Reshaping a minibinder against the flagellar assembly factor FliW

The binder covers a surface of FliW built largely from loops, together with a few strand and helix residues, where aromatic and aliphatic side chains lie among glutamates and a lysine. The target comes from Sporolactobacillaceae, and the binder is a 66-residue minibinder that meets it mainly through its second helix. Every structure and binding effect described here is computed, not measured.

Target sequence: MITINTKYFGIADIEKDEIIHFQTGLPGFPDEREFVFMPLERNSPYEIMQSTKTPAVAFVTVSPFLIFKDYEIDINDQTTKQLQLKAAKDASVYTILTLKEPFAESTANLVAPVIVHHHKQLGKQVVLEKTDYHTKHPILQEDPEKEGRHADTHKKVK

Starting binder sequence: MKMKDIDVFDYSYPGNKEEREKALKKIIKELGLDPDEDFSEEQVEKIKSFYALYVFFLYIKLNKKQ

Modelled complex:
């Protein structure tokens, strides 16, 4: 157990097996190699990806599949090896959100998802190639995927 | 389910019932929904999800310096 300072929640005690290691840091943050994912609130789909070393470095994240129903990624062989992924179920996928004023302009970075093997405690932010995804997809729009997709086949648990 | 029956987690910010109802109504409208209609289970989960994010956004906005 270690004690860290966080950007939004003050002092937190975390277990060492919760720390996710980013072997080469993140794009733009090469020295940030240790993060913990903290729930934004109980029963929320949002996580704060908090640096264990630098309190001011924290990112609001969500599973992109919860907002963008047609979202798809191919995880390349290098990333699969680096994260020790053996099956699709080993990977948790997060998108970093940018919360804007006004709130309706808030966006998700779909071109550069964060991929995590929680059991191996390994993570990587991957910039996707040959995709139409960008860094700034609106999160409050009903399109490109209709919000009326069948609830009983794709329920969000919260 | 009606807007008034949606169980949203009570963040300490914003603090009173009227402010929370205004925030909830704002999110419902921003999702392109009518606050006066019944919502499906899927719509309610979406409303609750974005409400949580919005009240967190309000929290960080009011705690920012400058």
């Amino acid at each position: 157990m270690i004690t860290i300072n966080t950007k939004y929640f003050g002092i937190a005690d975390i277990e060492k097996d919760e720390i996710i290691h980013f072997q080469t840091g993140l794009p733009g943050f090469p020295d940030e190699r240790e993060f913990v994912f903290m729930p934004l609130e109980r029963n929320s789909p949002y996580e704060i990806m908090q640096s264990t070393k630098t309190p001011a470095v924290a990112f609001v994240t969500v599973s992109p599949f919860l907002i963008f129903k047609d979202y798809e990624i191919d995880i390349n062989d290098q990333t699969t090896k680096q994260l020790q992924l053996k099956a699709a179920k080993d990977a948790s996928v997060y998108t970093i959100l940018t919360l804007k004023e006004p709130f309706a302009e808030s966006t998700a970075n779909l071109v550069a998802p964060v991929i995590v093997h929680h059991h191996k405690q390994l993570g990587k932010q991957v910039v996707l190639e040959k995709t139409d995804y960008h860094t700034k997809h609106p999160i409050l729009q009903e399109d490109p995927e209709k919000e009326g997709r069948h609830a009983d086949t794709h329920k969000k648990v919260k | 389910m009606k807007m008034k029956d949606i169980d949203v987690f009570d963040y300490s910010y914003p603090g009173n019932k009227e402010e929370r109802e205004k925030a909830l109504k704002k999110i419902i409208k921003e999702l392109g929904l009518d606050p006066d209609e019944d919502f499906s289970e899927e719509q309610v989960e979406k409303i609750k999800s974005f409400y949580a994010l919005y009240v967190f956004f309000l929290y960080i906005k009011l705690n920012k310096k400058q």

Mutations always refer to the binder, and each round is compared with the running best.

The first round makes F50H in helix 2, where the phenylalanine rests against target I67, I139 and L140. Predicted affinity decreases sharply, and the binder can no longer be placed reliably. Histidine is smaller and more polar, probably a poor match for these aliphatic neighbours.

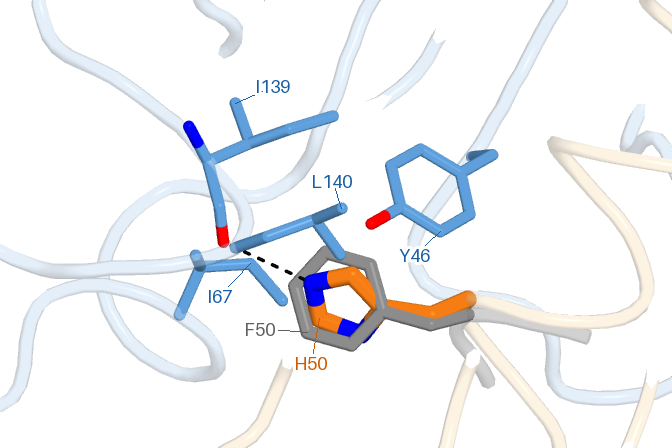
F50H beside target I67, I139 and L140, with the old side chain in gray, the new one in orange and target residues in blue. Here and below, any dashes link polar atoms that lie close in one sampled model; a bond that most other predictions lack is treated as absent in the text.

Next comes F9I/L53F/F57Y. Loop residue F9 contacts target E41, while in helix 2, L53 sits among target Y46, L97, L99 and F103, and F57 lies along target L99, K100, E101 and F103. The combination is predicted to be very damaging and yields no dependable binding mode. Crowding at position 53 is possible, but the three effects cannot be separated.

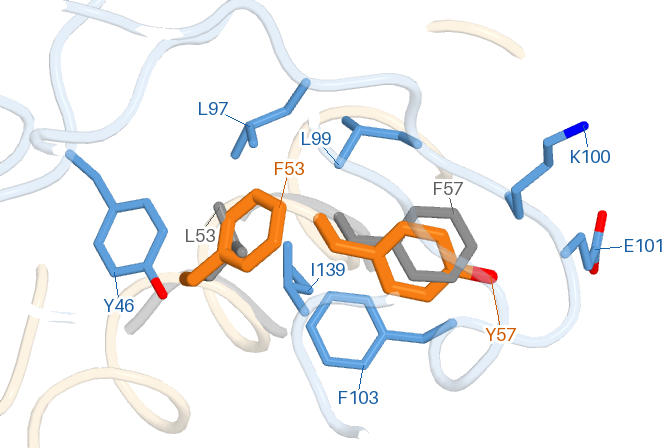
L53F and F57Y with target Y46, L97, L99, E101 and F103.

S49L replaces a helix 2 serine that hydrogen-bonds to target Y46. Predicted affinity increases, and this becomes the running best. Leucine keeps the backbone hydrogen bond and nestles against target P45, Y46 and L66. Burying this nonpolar surface probably outweighs losing the serine hydroxyl.

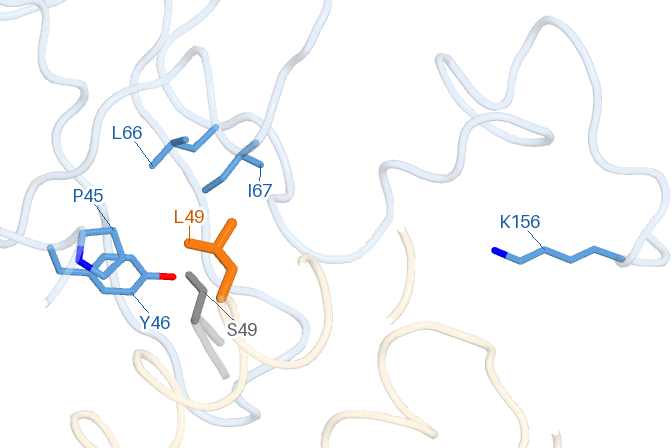
S49L with target P45, Y46, L66 and I67.

F50M/F56P/K61R alters F50 again, along with F56, which contacts target Y8, F9, L40, I48 and L99, and K61, which forms a salt bridge with target E101. A large decrease in affinity is predicted, with no trustworthy placement of the binder. Proline is a natural suspect, since it disrupts helices and here removes a well-surrounded ring, but it is not tested alone.

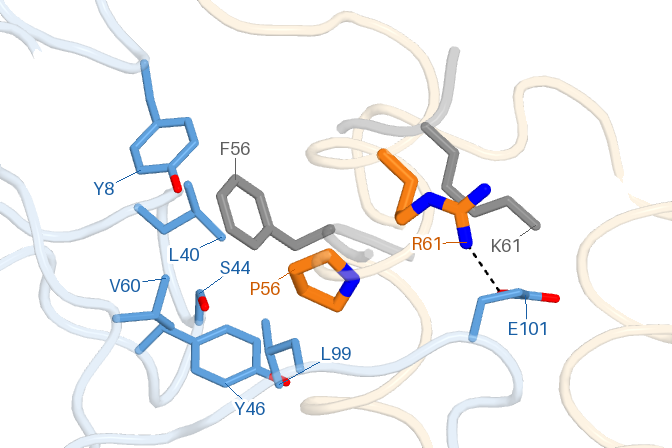
F56P and K61R with target Y8, L40, L99 and E101.

Y11R changes a loop tyrosine that leans on target E41. The mutation is predicted to be tolerated but is not kept. The binder shifts position and the arginine only grazes target R42, so the tyrosine's contact appears dispensable.

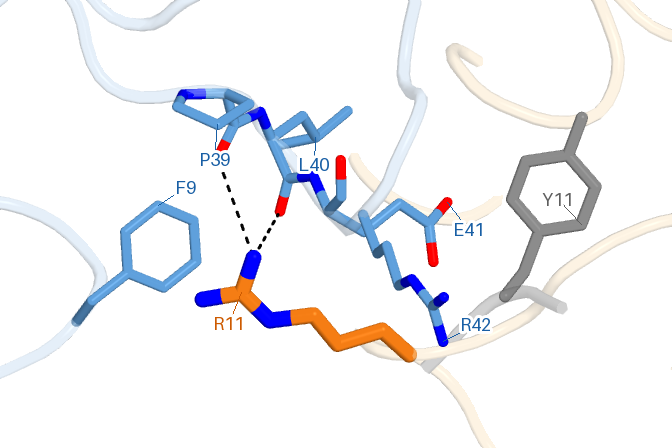
Y11R near target L40, E41 and R42.

Its neighbour is next, with S12L at a serine that hydrogen-bonds to target E41. Predicted affinity is essentially unchanged, and the serine stays. Leucine reaches target L40 and binder F56 picks up target V60, while binder Y11 loses E41. The gains and losses may cancel.

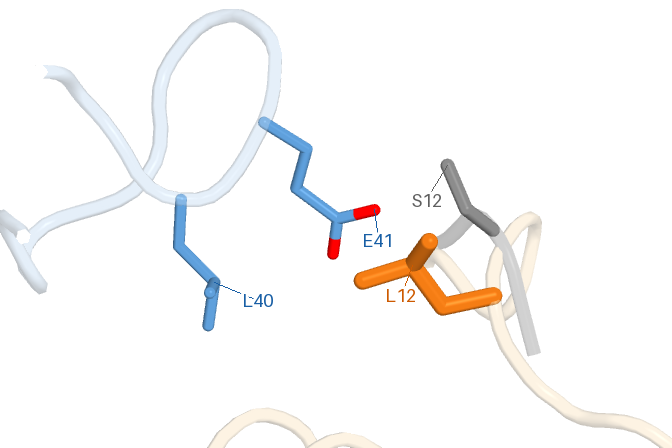
S12L beside target L40 and E41.

In F9L/I27V/K61R, F9 by now only brushes target R42 and N43, I27 in helix 1 contacts target F103, and K61 pairs with target E101. The set is predicted to be neutral and is left behind. L9 remains peripheral, V27 loses its contact and R61 preserves the salt bridge. Either positive side chain seems to serve at 61, making K61R an unlikely cause of the earlier decrease.

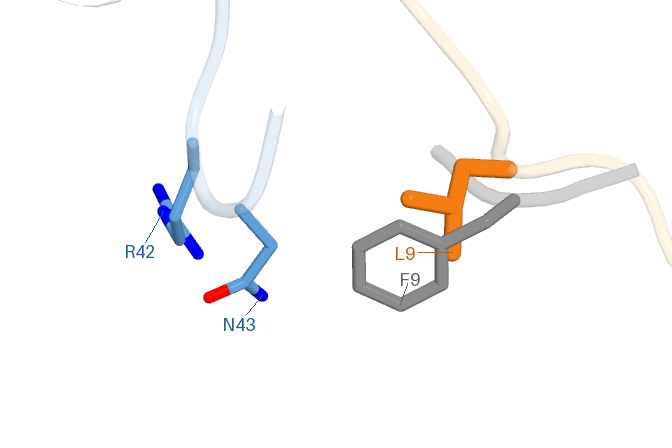
F9L near target R42 and N43.

The following round makes E30L/F57Y/I60V. E30 in helix 1 lies at the fringe of target A104 and L140, F57 runs along target L99 to F103, and I60 meets target Y8. Together they are predicted to be advantageous, and all three join L49 in the running best. Y57 hydrogen-bonds to target E101 and keeps F103, V60 still meets Y8, and L30 makes only glancing contacts. Binder F56 also gains target V60. The new hydrogen bond, or the removal of a charge near nonpolar residues, could help, though no mutation is isolated. F57Y alone is now an unlikely explanation for the second round.

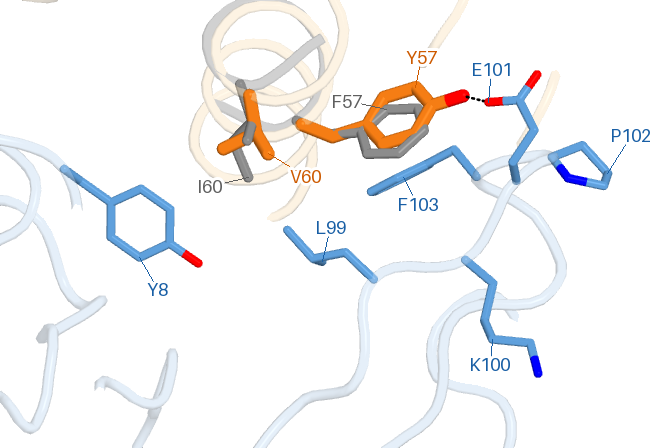
F57Y and I60V with target Y8, L99, E101 and F103.

P14V/A52E/Y59W involves a loop proline with no lasting target contact and two helix 2 residues: A52, against target Y46, and Y59, hydrogen-bonded to the backbone of target Y8. Predicted affinity holds level, so the running best stands. V14 stays out of contact, E52 adds a hydrogen bond to target S44, and W59 trades its predecessor's bond for packing with target Y8 and F9. Binder F56 loses target V60, which may offset any gain.

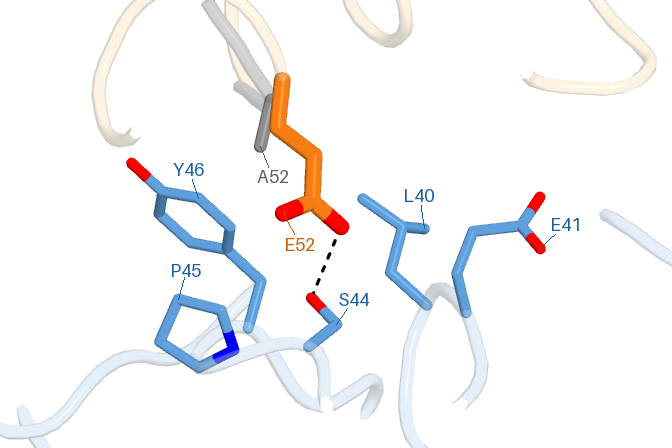
A52E with target S44, P45 and Y46.

N63V changes a helix 2 residue with no stable partner on FliW. It is predicted to be tolerated and is not adopted. Valine finds no partner either.

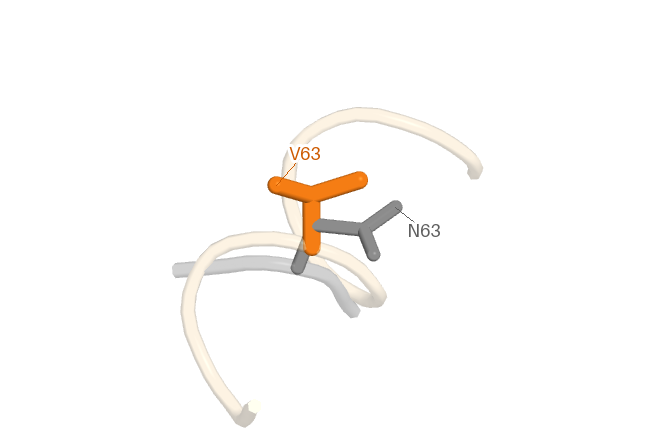
N63V, with no target residue close enough to be drawn.

L49M/Y57E/Y59F revisits L49, against target P45, Y46 and L66, and the tyrosines that hydrogen-bond to target E101 and Y8. Predicted affinity decreases. M49 retains only Y46, E57 puts a negative charge close to E101, and F59 lacks the hydroxyl for its bond. Binder A52 and F56 also lose contacts. Charge repulsion is a plausible contributor, alongside the thinner packing.

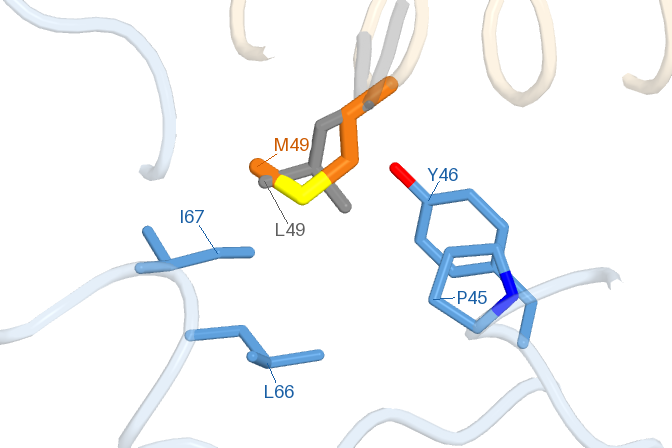
L49M with target P45, Y46, L66 and I67.

K2R alters a loop residue near the binder's N terminus that makes no persistent target contact. No real change in affinity is predicted, and it is set aside. Arginine keeps the charge and likewise stays clear of FliW.

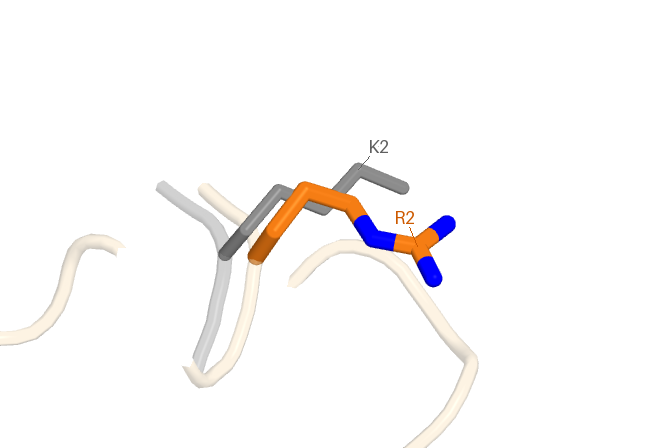
K2R, with no target residue within drawing range.

K26E reverses a charge in helix 1, at a position without a regular target partner. Predicted affinity stays about the same, and lysine is retained. The glutamate forms no lasting contact, so charge here seems to matter little.

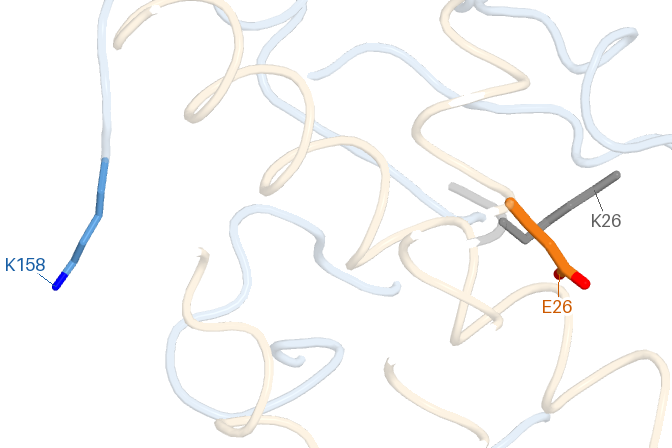
K26E with target K158.

V60W enlarges the binder residue that meets target Y8. The mutation is predicted to be tolerated, without displacing the running best. Tryptophan also reaches target L99, but binder K61 loses its salt bridge with E101, perhaps cancelling the benefit.

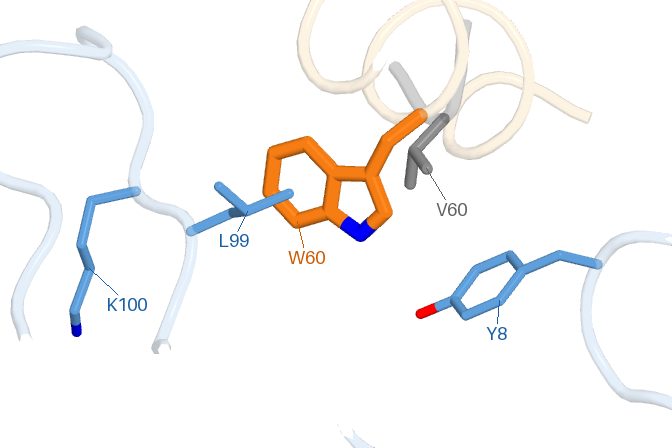
V60W with target Y8, L99 and K100.

D10T/L31A/L53M combines a loop residue out of contact, a helix 1 leucine skimming target L140, and L53 in its hydrophobic cluster. Predicted affinity decreases steeply. T10 and A31 make only faint contacts, and M53 exchanges target L97 for I139. Binder L30 and Y59 actually gain interactions, so the contacts do not explain a loss this large. A poorer fit at 53 or weaker packing within the binder at 31 might contribute.

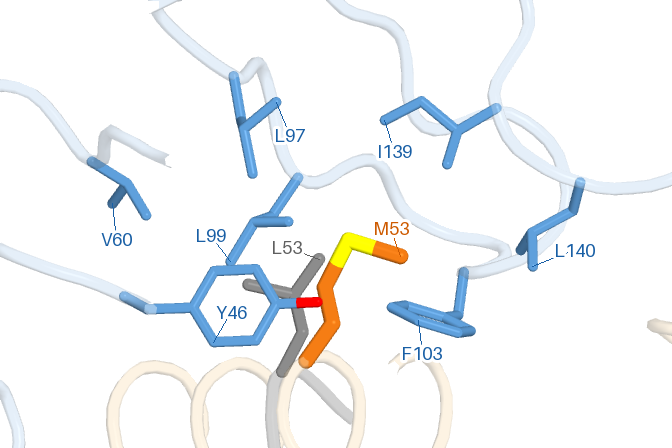
L53M among target Y46, L97, L99, F103 and I139.

L49M/L53F/Y54F changes L49 and L53, which share target Y46, and Y54, which contacts target F103. This set is predicted to be damaging. Yet M49 keeps the leucine's partners and adds target I67, F53 adds target V60 and I139, and F54 holds F103. More contact need not mean better fit, and the larger ring at 53 may strain the packing, though the cause is unresolved.

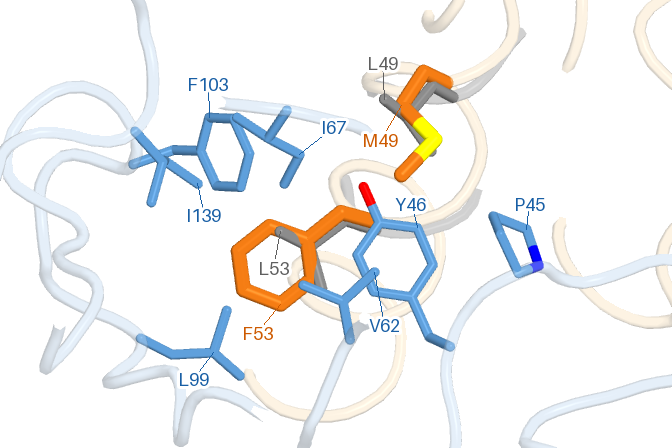
L53F and L49M with target P45, Y46, I67, F103 and I139.

D10Q/E21T/N63V changes residues in a loop, helix 1 and helix 2, none consistently touching FliW. The predicted effect is negligible, and none is carried forward. Q10 brushes target E41, the other two remain out of contact, and binder S12 loses its hydrogen bond to E41 at no apparent cost.

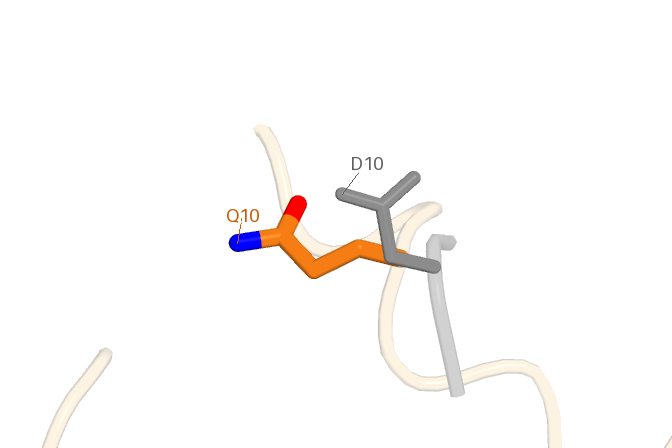
D10Q, with no target residue near enough to be shown.

The best design overall carries E30L/S49L/F57Y/I60V. Its predicted affinity is higher than that of the starting binder, and its interface is modelled with confidence.

Final binder sequence: MKMKDIDVFDYSYPGNKEEREKALKKIIKLLGLDPDEDFSEEQVEKIKLFYALYVFYLYVKLNKKQ

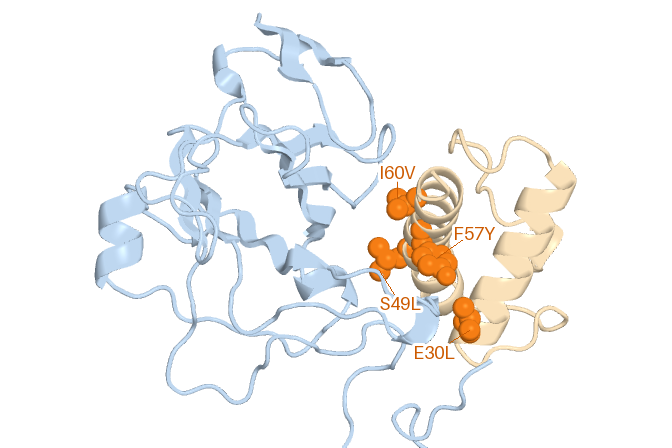
The final complex, with the target in pale blue, the binder in pale orange and side chains that differ from the start as orange spheres.

For this surface of FliW, the predictions favor a hydrophobic face on binder helix 2: leucine at 49 against target P45, Y46 and L66, phenylalanine at 50 against target I67, I139 and L140, leucine at 53 among target Y46, L97, L99 and F103, and phenylalanine at 56 between target Y8, L40 and L99. The evidence is most direct at 49 and 50, since 53 and 56 change only alongside other mutations. Target E101 appears suited by tyrosine at binder position 57 and a positive charge at 61, while binder positions 59 and 60, facing target Y8, accept a range of sizes.

The predictions argue against histidine at 50 and, less directly, against proline at 56, a negative charge at 57 and replacing either leucine at 49 or 53. Mutations tried at binder positions 11 and 12, and at 2, 26 and 63 outside the interface, make little predicted difference.